The starting design is a nanobody against VirB7, a putative type IV secretion system lipoprotein from the Bacteroidota/Chlorobiota group.

Target sequence: MKRIIPAIFLMLLLTGCSRDLKAVYSNENGSPVKQGGAKPFTFEVYSELEIVKIRTYHWNDGKGSPAGDIILVGADGKERRRWNAEAKTGRNGVASAIWEAETGIILKPGRYSVKTSDDRTWSYNEASLGAGFTSIYTQK

Starting nanobody: QVQLVESGGALVQPGGSLRLSCAASGFTVRLQDMRWYRQAPGKEREWVAGMTGLDGYTSYEDSVKGRFTISRDDARNTVYLQMNSLKPEDTAVYYCNVRVGELYWGQGTQVTVSS

Predicted complex (target, then binder):
């Protein structure tokens, strides 16, 4: 929800609405994580879908990772979009353990993959089948 | 409508083998990451094995590596869990799952390994 408040008529900012987000794709789990070679996260879109946020997890042995890019790739291997991610503090206060992109795009049916600019710090484990921990959200 | 139905659970002696099936409908198994979980009485559900969609990369929880094998049959839209050298600690309800937008679980199939 975007608002533009002209300075000449309004002095008050609206309180921001907390968006209810739904994770429509996620491979995160509670098992211990590894780093050093996460695979892309692949998912299938069955009908036209707006995605509003992509999150990747970069615990990196408790060191976090300075945010880089989150990249969406189509089935043909071509980059569709690239975002400069914003770093967020992760669980237990680890700075820059979470990368987030505000995506605001509509996906047509098809197969897609998420990549990051730093697969070495991108968390994964056996239960994620080697794919980097990724959550993709839509508006509820 | 996504649906998963597990079968093949039985009572077996230690050292025995079973093959579990997870029959799927409402999506194409080959295109999705498919996973097996298990839950023993009074314990949390734990991941056991998984297979990626397309390239078929398989991964296993440490305690089942070398004993369990996940596979799929594209023509039957079915995932299997071959369980060999079964131990009493493998006693659990076994579930398959998939995420197709939302996360879906089957109803489970009981495996009992009794000495």
């Amino acid at each position: 929800m975007k608002r533009i408040i002209p300075a000449i008529f309004l002095m008050l900012l609206l309180t921001g609405c907390s968006r209810d987000l739904k994770a429509v794709y996620s491979n995160e789990n509670g098992s211990p994580v590894k780093q050093g070679g996460a695979k892309p996260f692949t998912f299938e879109v069955y009908s036209e879908l707006e995605i509003v946020k992509i999150r990747t997890y970069h615990w990196n042995d408790g060191k976090g990772s300075p945010a880089g890019d989150i990249i969406l790739v189509g089935a043909d291997g071509k980059e569709r979009r690239r975002w400069n991610a914003e770093a967020k503090t992760g669980r237990n206060g680890v700075a820059s353990a979470i990368w987030e992109a505000e995506t605001g795009i509509i996906l047509k049916p098809g197969r897609y993959s998420v990549k990051t600019s730093d697969d070495r710090t991108w968390s994964y484990n056996e239960a994620s089948l080697g794919a980097g921990f990724t959550s993709i959200y839509t508006q509820k | 409508q996504v649906q998963l139905v597990e079968s093949g659970g039985a009572l077996v002696q230690p050292g025995g083998s079973l093959r579990l099936s997870c029959a799927a409908s409402g999506f194409t198994v080959r295109l999705q990451d498919m996973r097996w979980y298990r839950q023993a009485p009074g314990k949390e559900r734990e991941w056991v094995a998984g297979m990626t969609g397309l390239d078929g990369y398989t991964s296993y929880e440490d305690s089942v590596k070398g004993r369990f094998t996940i596979s799929r049959d594209d023509a039957r839209n079915t995932v299997y869990l071959q369980m060999n050298s079964l131990k009493p600690e493998d006693t659990a309800v076994y579930y398959c799952n998939v995420r197709v937008g939302e996360l879906y679980w089957g109803q489970g199939t009981q495996v009992t390994v009794s000495s």

With each chain numbered sequentially, the nanobody sits across target strands and loops. In CDR1, Gln32 hydrogen-bonds to target Tyr46, while Asp33 and Arg35 lie against target Leu129. CDR2 also leans on Leu129 and reaches target Arg111. Framework residues Trp47 and Lys65 meet target Glu126, and CDR3 contacts target Lys22, Tyr25, Ser26 and Tyr46.

The structures and changes in binding described here all come from computation, with nothing measured. Mutations always belong to the binder, and each variant is built on and compared with the incumbent, the best design so far.

## Variant 1: L54Q

Q: Does L54Q improve predicted binding to the target?

A: No; predicted binding is neither better nor worse. Leu54 in CDR2 packs against target Arg111, and glutamine does the same. This contact seems to accept either a hydrocarbon or a polar side chain. The starting design remains the incumbent.

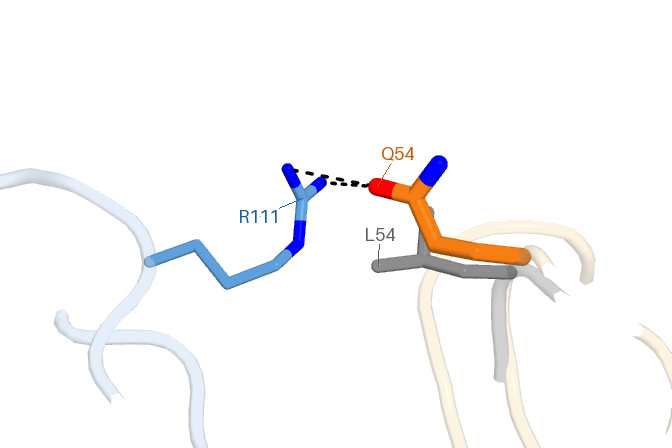
L54Q beside target Arg111, with the old side chain gray, the new one orange and target residues blue. The close-ups each come from a single predicted structure, whose polar contacts are dashed; the text counts only contacts that most of the models share.

## Variant 2: G101D and E102T

Q: Briefly, what do G101D and E102T do to binding?

A: They have essentially no predicted effect. In CDR3, Gly101 skims target Ala23, Val24 and Tyr25, and aspartate only brushes Val24. Threonine gives up Glu102's salt bridge to target Lys22, while binder Trp47 gains packing on target Leu129. Either the bridge matters little here or the changes offset each other. Neither mutation is kept.

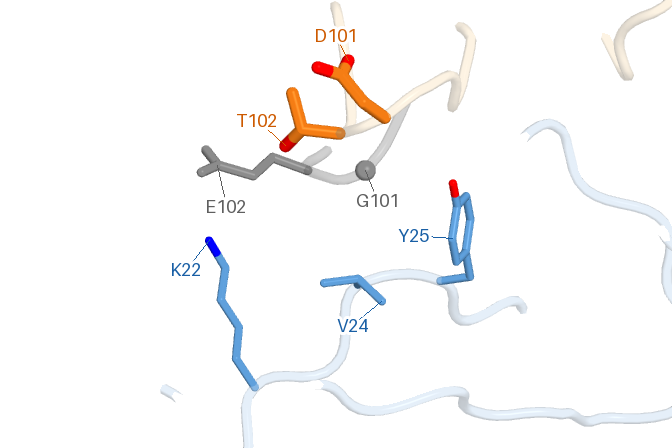
G101D and E102T with target Lys22, Val24 and Tyr25.

## Variant 3: R99T

Q: What is the binding outcome of R99T?

A: A predicted reduction. Arg99 in CDR3 packs on target Tyr25 and Ser26 and hydrogen-bonds to the Ser26 backbone. With threonine, the complex cannot be modelled reliably, so its contacts are unknown. Arginine plausibly anchors the loop in a way that threonine cannot reproduce, and it stays.

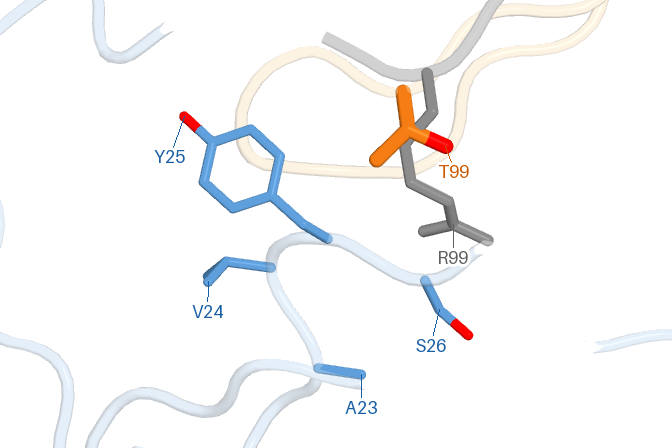
R99T with target Ala23, Val24, Tyr25 and Ser26.

## Variant 4: R99N and V100L

Q: If we swap in R99N and V100L, does the binder hold on any differently?

A: Yes, it is predicted to lose hold. These CDR3 mutations replace both Arg99, against target Tyr25 and Ser26, and Val100, against target Tyr46. No dependable placement emerges. Losing the arginine's contacts or fitting in a larger leucine could be responsible, and both mutations are dropped.

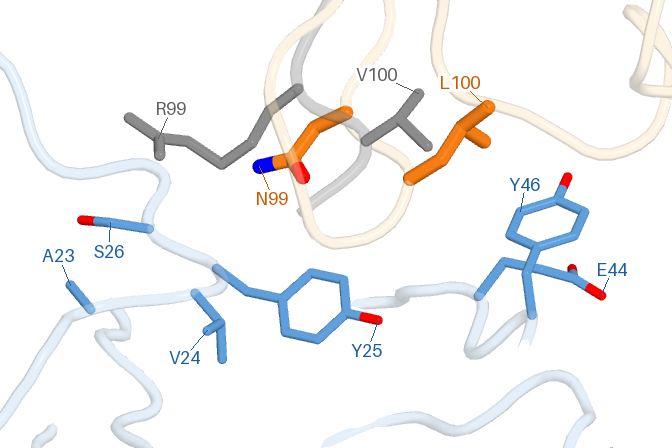
R99N and V100L with target Tyr25, Ser26, Tyr46 and nearby residues.

## Variant 5: Q32E

Q: What consequence does Q32E have for binding?

A: Predicted binding becomes much stronger. Glutamate in CDR1 keeps glutamine's hydrogen bond to target Tyr46 and adds packing against it. Elsewhere, binder Leu31 settles on target Glu44, Trp47 on target Leu129, and Arg99 bonds to the target Ala23 backbone. A carboxylate is a good acceptor for a tyrosine hydroxyl, which may help seat the whole interface. This variant becomes the incumbent.

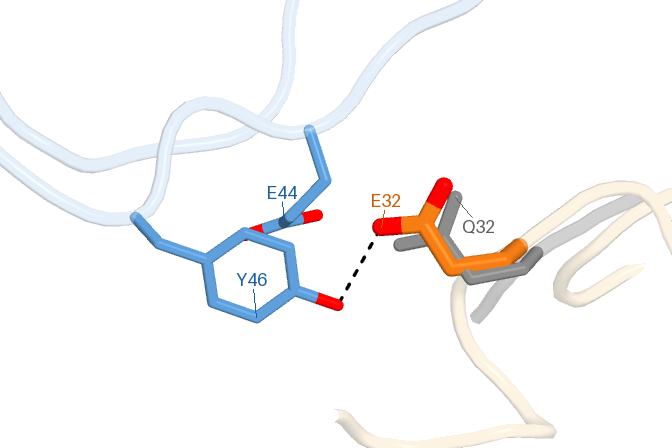
Q32E with target Glu44 and Tyr46.

## Variant 6: S59Y and R99D

Q: Does the variant with S59Y and R99D gain or lose affinity?

A: It gains predicted affinity. Ser59 in CDR2 hydrogen-bonds to target Glu126 and touches Leu129. Tyrosine instead packs across target Glu126, Leu129 and Gly130, bonding to Lys39 and the Leu129 backbone, while binder Tyr57 loses its packing on Leu129.

In CDR3, Asp99 packs on target Tyr25 and bonds to the Ser26 backbone, but lacks arginine's Ala23 bond and Ser26 packing. The tyrosine's broader coverage is an attractive explanation, though this variant cannot divide the credit. Both mutations enter the incumbent.

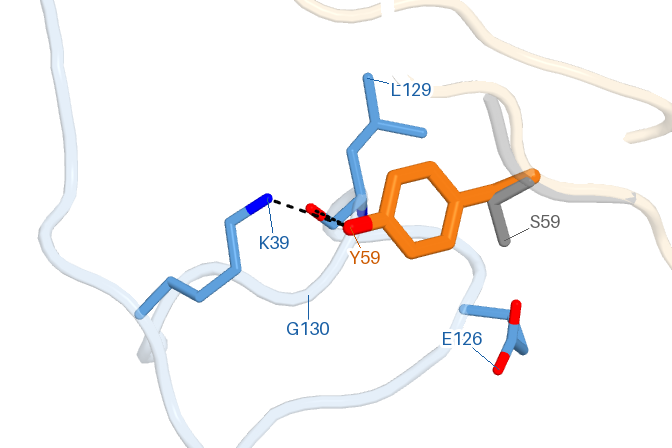
S59Y with target Lys39, Glu126, Leu129 and Gly130.

## Variant 7: E32L and Y59I

Q: Do E32L and Y59I represent an improvement in binding?

A: No, a large predicted regression. Glu32 bonds to target Tyr46, and Tyr59 to target Lys39 and the Leu129 backbone. Neither aliphatic replacement can make side-chain hydrogen bonds, and the variant has no trustworthy placement. Removing polar contacts at two sites probably explains the loss, in unknown shares. The incumbent stands.

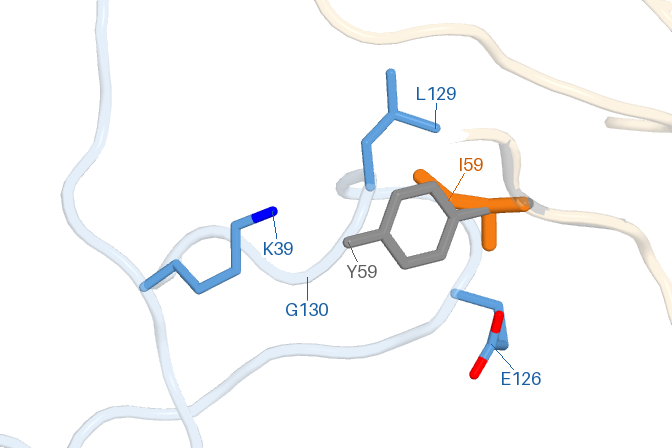
Y59I laid onto the earlier design's pose, with target Lys39, Glu126, Leu129 and Gly130.

## Variant 8: Y57D and G101L

Q: In brief, how do Y57D and G101L affect binding?

A: They greatly improve predicted binding. Tyr57 in CDR2 only grazes target Lys39, whereas aspartate forms a salt bridge with it. Gly101 in CDR3 has no side chain to offer, whereas leucine packs on target Val24, Tyr25 and Leu49. One mutation pairs opposite charges and the other covers a hydrophobic patch, so either or both could drive the gain. Both are carried forward.

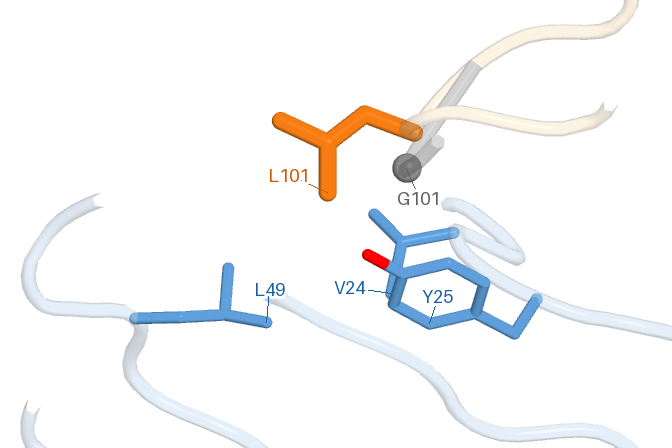
G101L with target Val24, Tyr25 and Leu49.

## Variant 9: D33F and D99S

Q: What is the outcome for binding of D33F with D99S?

A: A steep predicted reduction. Phenylalanine in CDR1 packs on target Leu129, as Asp33 already does. Serine in CDR3 loses Asp99's packing on target Tyr25 and its bond to the Ser26 backbone. That lost anchor is a likely cause, although the bulky ring may also fit poorly. Both aspartates stay.

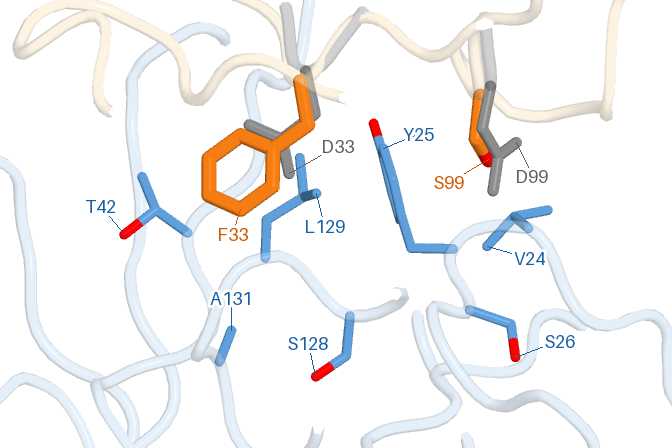
D33F and D99S with target Tyr25, Ser26, Leu129 and nearby residues.

## Variant 10: L54I

Q: With L54I swapped in, does the binder hold the target any differently?

A: Not really; the predicted hold is about the same. Isoleucine packs on target Arg111 just as leucine does. Together with the earlier glutamine, this suggests that the site tolerates several medium-sized side chains. Leu54 is retained.

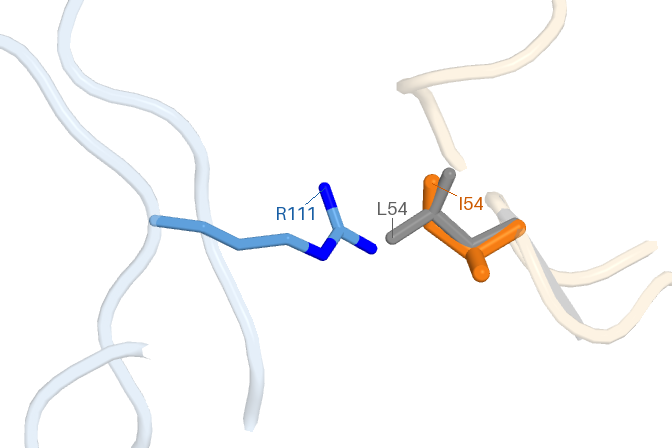
L54I beside target Arg111.

## Variant 11: Y59S

Q: What does Y59S mean for binding to the target?

A: Predicted binding becomes weaker. Serine bonds to the target Glu126 backbone and still touches Leu129, but loses tyrosine's packing on Glu126 and Gly130 and its bonds to Lys39 and the Leu129 backbone. This single reversion shows that Tyr59 contributes in the incumbent, probably by combining a broad ring with a far-reaching hydroxyl. Tyrosine stays.

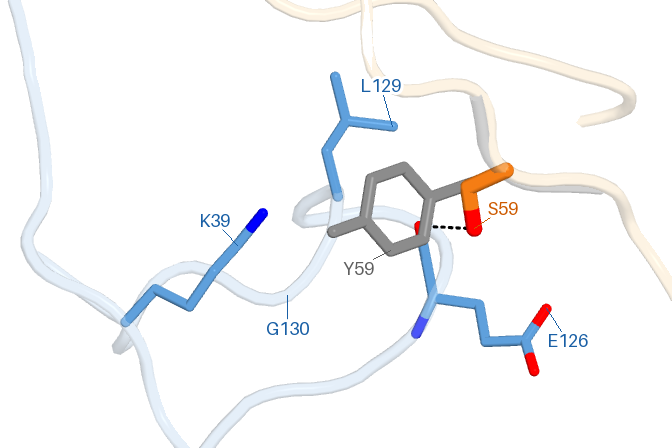
Y59S with target Lys39, Glu126, Leu129 and Gly130.

## Variant 12: E32H and D99S

Q: Is affinity gained or lost with E32H and D99S?

A: Much predicted affinity is lost. Histidine preserves Glu32's hydrogen bond and packing with target Tyr46, though without the negative charge. Ser99 loses target Tyr25 and Ser26 and merely brushes Val24. Both variants containing D99S fall sharply, which casts suspicion on serine, but each has a second mutation. The incumbent is unchanged.

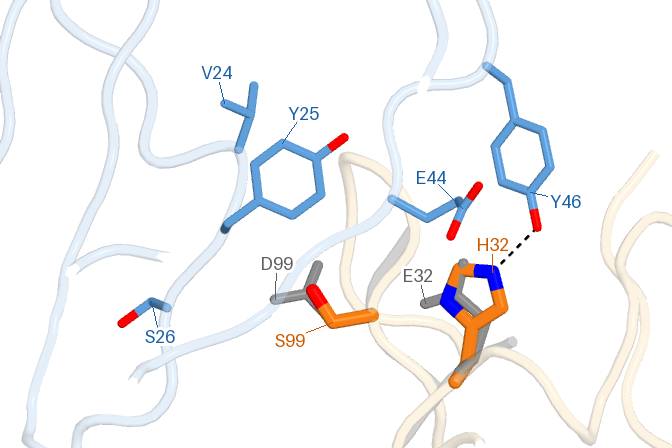
E32H and D99S with target Val24, Tyr25, Ser26, Glu44 and Tyr46.

## Variant 13: M51R and L54T

Q: Are M51R and L54T an improvement in binding?

A: No, a predicted regression. In CDR2, position 51 hardly meets target Leu129 as either methionine or arginine, and the shorter Thr54 loses most of leucine's contact with target Arg111. A new salt bridge from binder Asp55 to target Lys39 does not make up the difference. The lost packing or the added positive charge may be responsible. Neither mutation is kept.

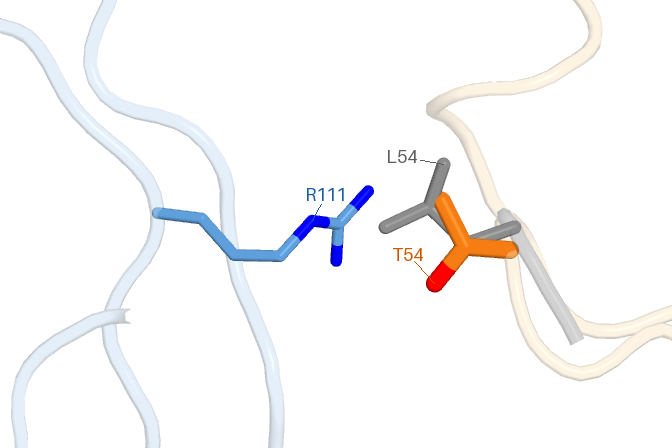
L54T beside target Arg111.

## Variant 14: D57F

Q: In short, what does D57F do to binding?

A: It impairs predicted binding. Asp57's salt bridge to target Lys39 gives way to a glancing contact from phenylalanine. With only one mutation involved, this is good evidence that the position favors a negative charge over an aromatic ring. Asp57 stays.

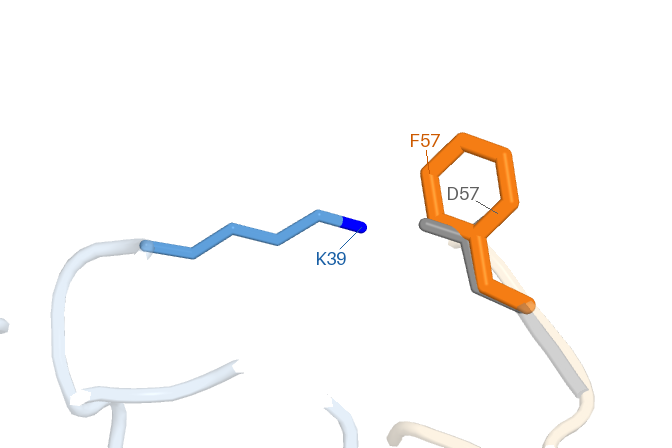
D57F beside target Lys39.

## Variant 15: G50V and Y59R

Q: What binding outcome follows from G50V and Y59R?

A: A large predicted reduction. In CDR2, Gly50 lies just at the edge of target Leu129, and Tyr59 covers that loop while bonding to target Lys39. The variant cannot be placed with confidence. Valine might crowd the loop, and arginine might repel Lys39, but both ideas are conjecture. The incumbent stands.

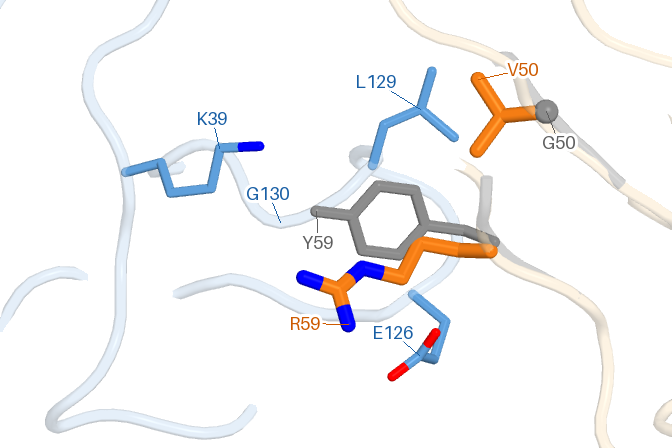
Y59R and G50V laid onto the earlier design's pose, with target Lys39, Glu126, Leu129 and Gly130.

## Variant 16: L31K and D57W

Q: If L31K and D57W go in, does the binder's hold change?

A: Yes, its predicted hold loosens. Lysine in CDR1 keeps Leu31's packing on target Glu44 and its backbone hydrogen bond to target Arg111. Tryptophan scarcely contacts target Lys39, so the Asp57 salt bridge is gone. The parallel with D57F points toward position 57, without clearing the lysine. Both are discarded.

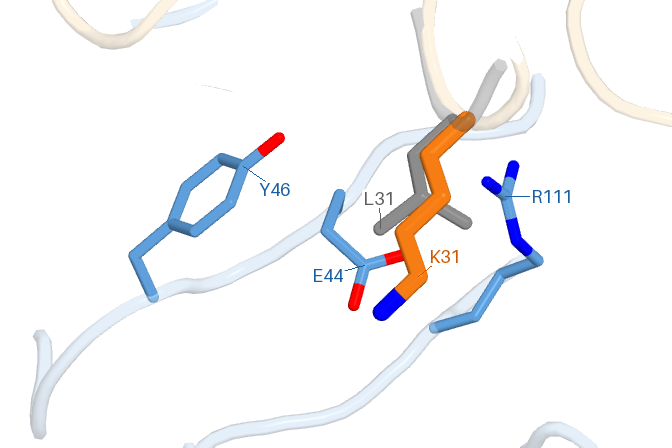
L31K with target Glu44, Tyr46 and Arg111.

## Variant 17: G53A

Q: What consequence does G53A have for the interaction?

A: None of note; predicted binding is about the same. Glycine and alanine at this CDR2 position both make only marginal contact with target Arg111. The added methyl group appears to fit without finding anything useful to pack against. Gly53 remains.

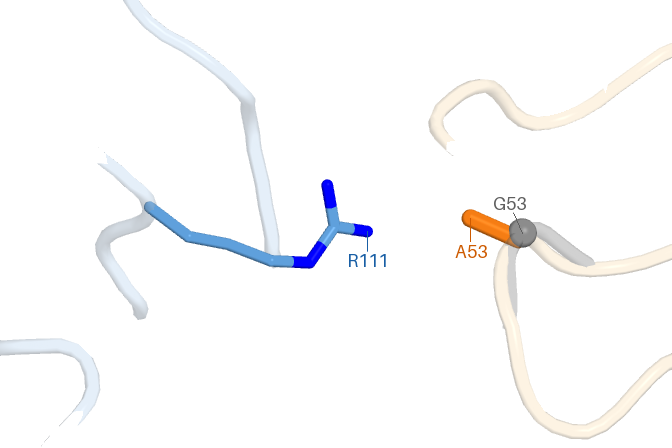
G53A beside target Arg111, with the old binder laid onto the new pose.

## Variant 18: Y59S and E102N

Q: Do Y59S and E102N add affinity or take it away?

A: They take away a great deal of predicted affinity. Ser59 only skims the target loop that tyrosine covers. Asn102 exchanges the salt bridge to target Lys22 for packing on Ser26 and bonds to the Ser26 and Glu28 backbones.

Binder Phe27 and Thr28 gain contacts with target Tyr46, but Arg35 and Trp47 lose their packing on target Leu129, and Asp57 loses its bridge to Lys39. The binder seems to shift, and the larger drop than with Y59S alone suggests that E102N adds to the cost. Neither is kept.

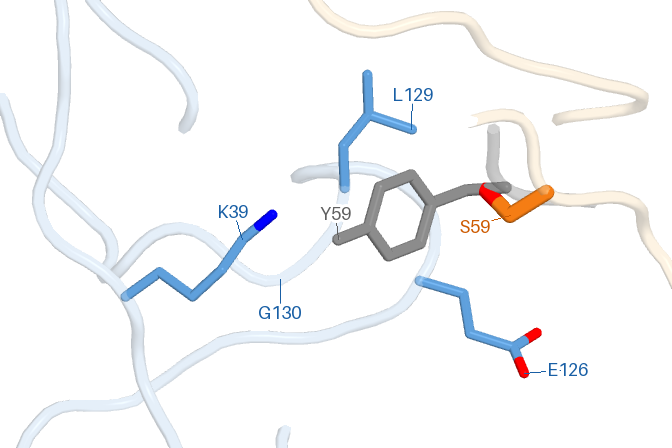
Y59S with target Lys39, Glu126, Leu129 and Gly130.

## The resulting design

The best design overall is variant 8, which carries Q32E, Y57D, S59Y, R99D and G101L. It is predicted to bind far better than the start, with a confidently modelled interface.

Final sequence: QVQLVESGGALVQPGGSLRLSCAASGFTVRLEDMRWYRQAPGKEREWVAGMTGLDGDTYYEDSVKGRFTISRDDARNTVYLQMNSLKPEDTAVYYCNVDVLELYWGQGTQVTVSS

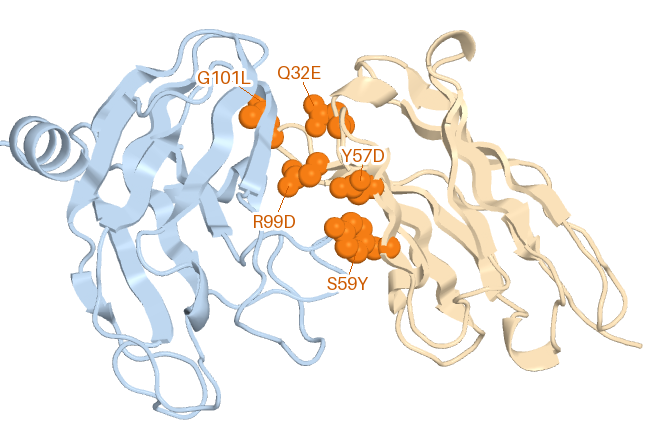
The whole final complex, with the target pale blue, the binder pale orange and side chains that differ from the start as orange spheres.

## What this target wants

The predictions most clearly favor three binder residues, each supported by a single-mutation comparison. Glu32 supplies a carboxylate to target Tyr46, and Asp57 pairs with target Lys39. Tyr59 both covers the target loop around Leu129 and makes hydrogen bonds, alongside packing from binder Asp33, Arg35, Trp47 and Thr52.

In CDR3, they favor a hydrophobic Leu101 against target Val24, Tyr25 and Leu49, and a residue at 99 that packs on Tyr25 and bonds to the Ser26 backbone, as aspartate and arginine do. Leu101 and Asp99 each arrive with a partner, so their individual worth is less certain. Position 54 accepts leucine, isoleucine or glutamine against target Arg111, and position 53 accepts alanine.

The predictions argue against phenylalanine at 57, serine at 59 and threonine at 99. On the weaker evidence of paired mutations, they also discourage tryptophan at 57, serine at 99, and replacing the hydrogen-bonding side chains at 32 and 59 with purely aliphatic ones.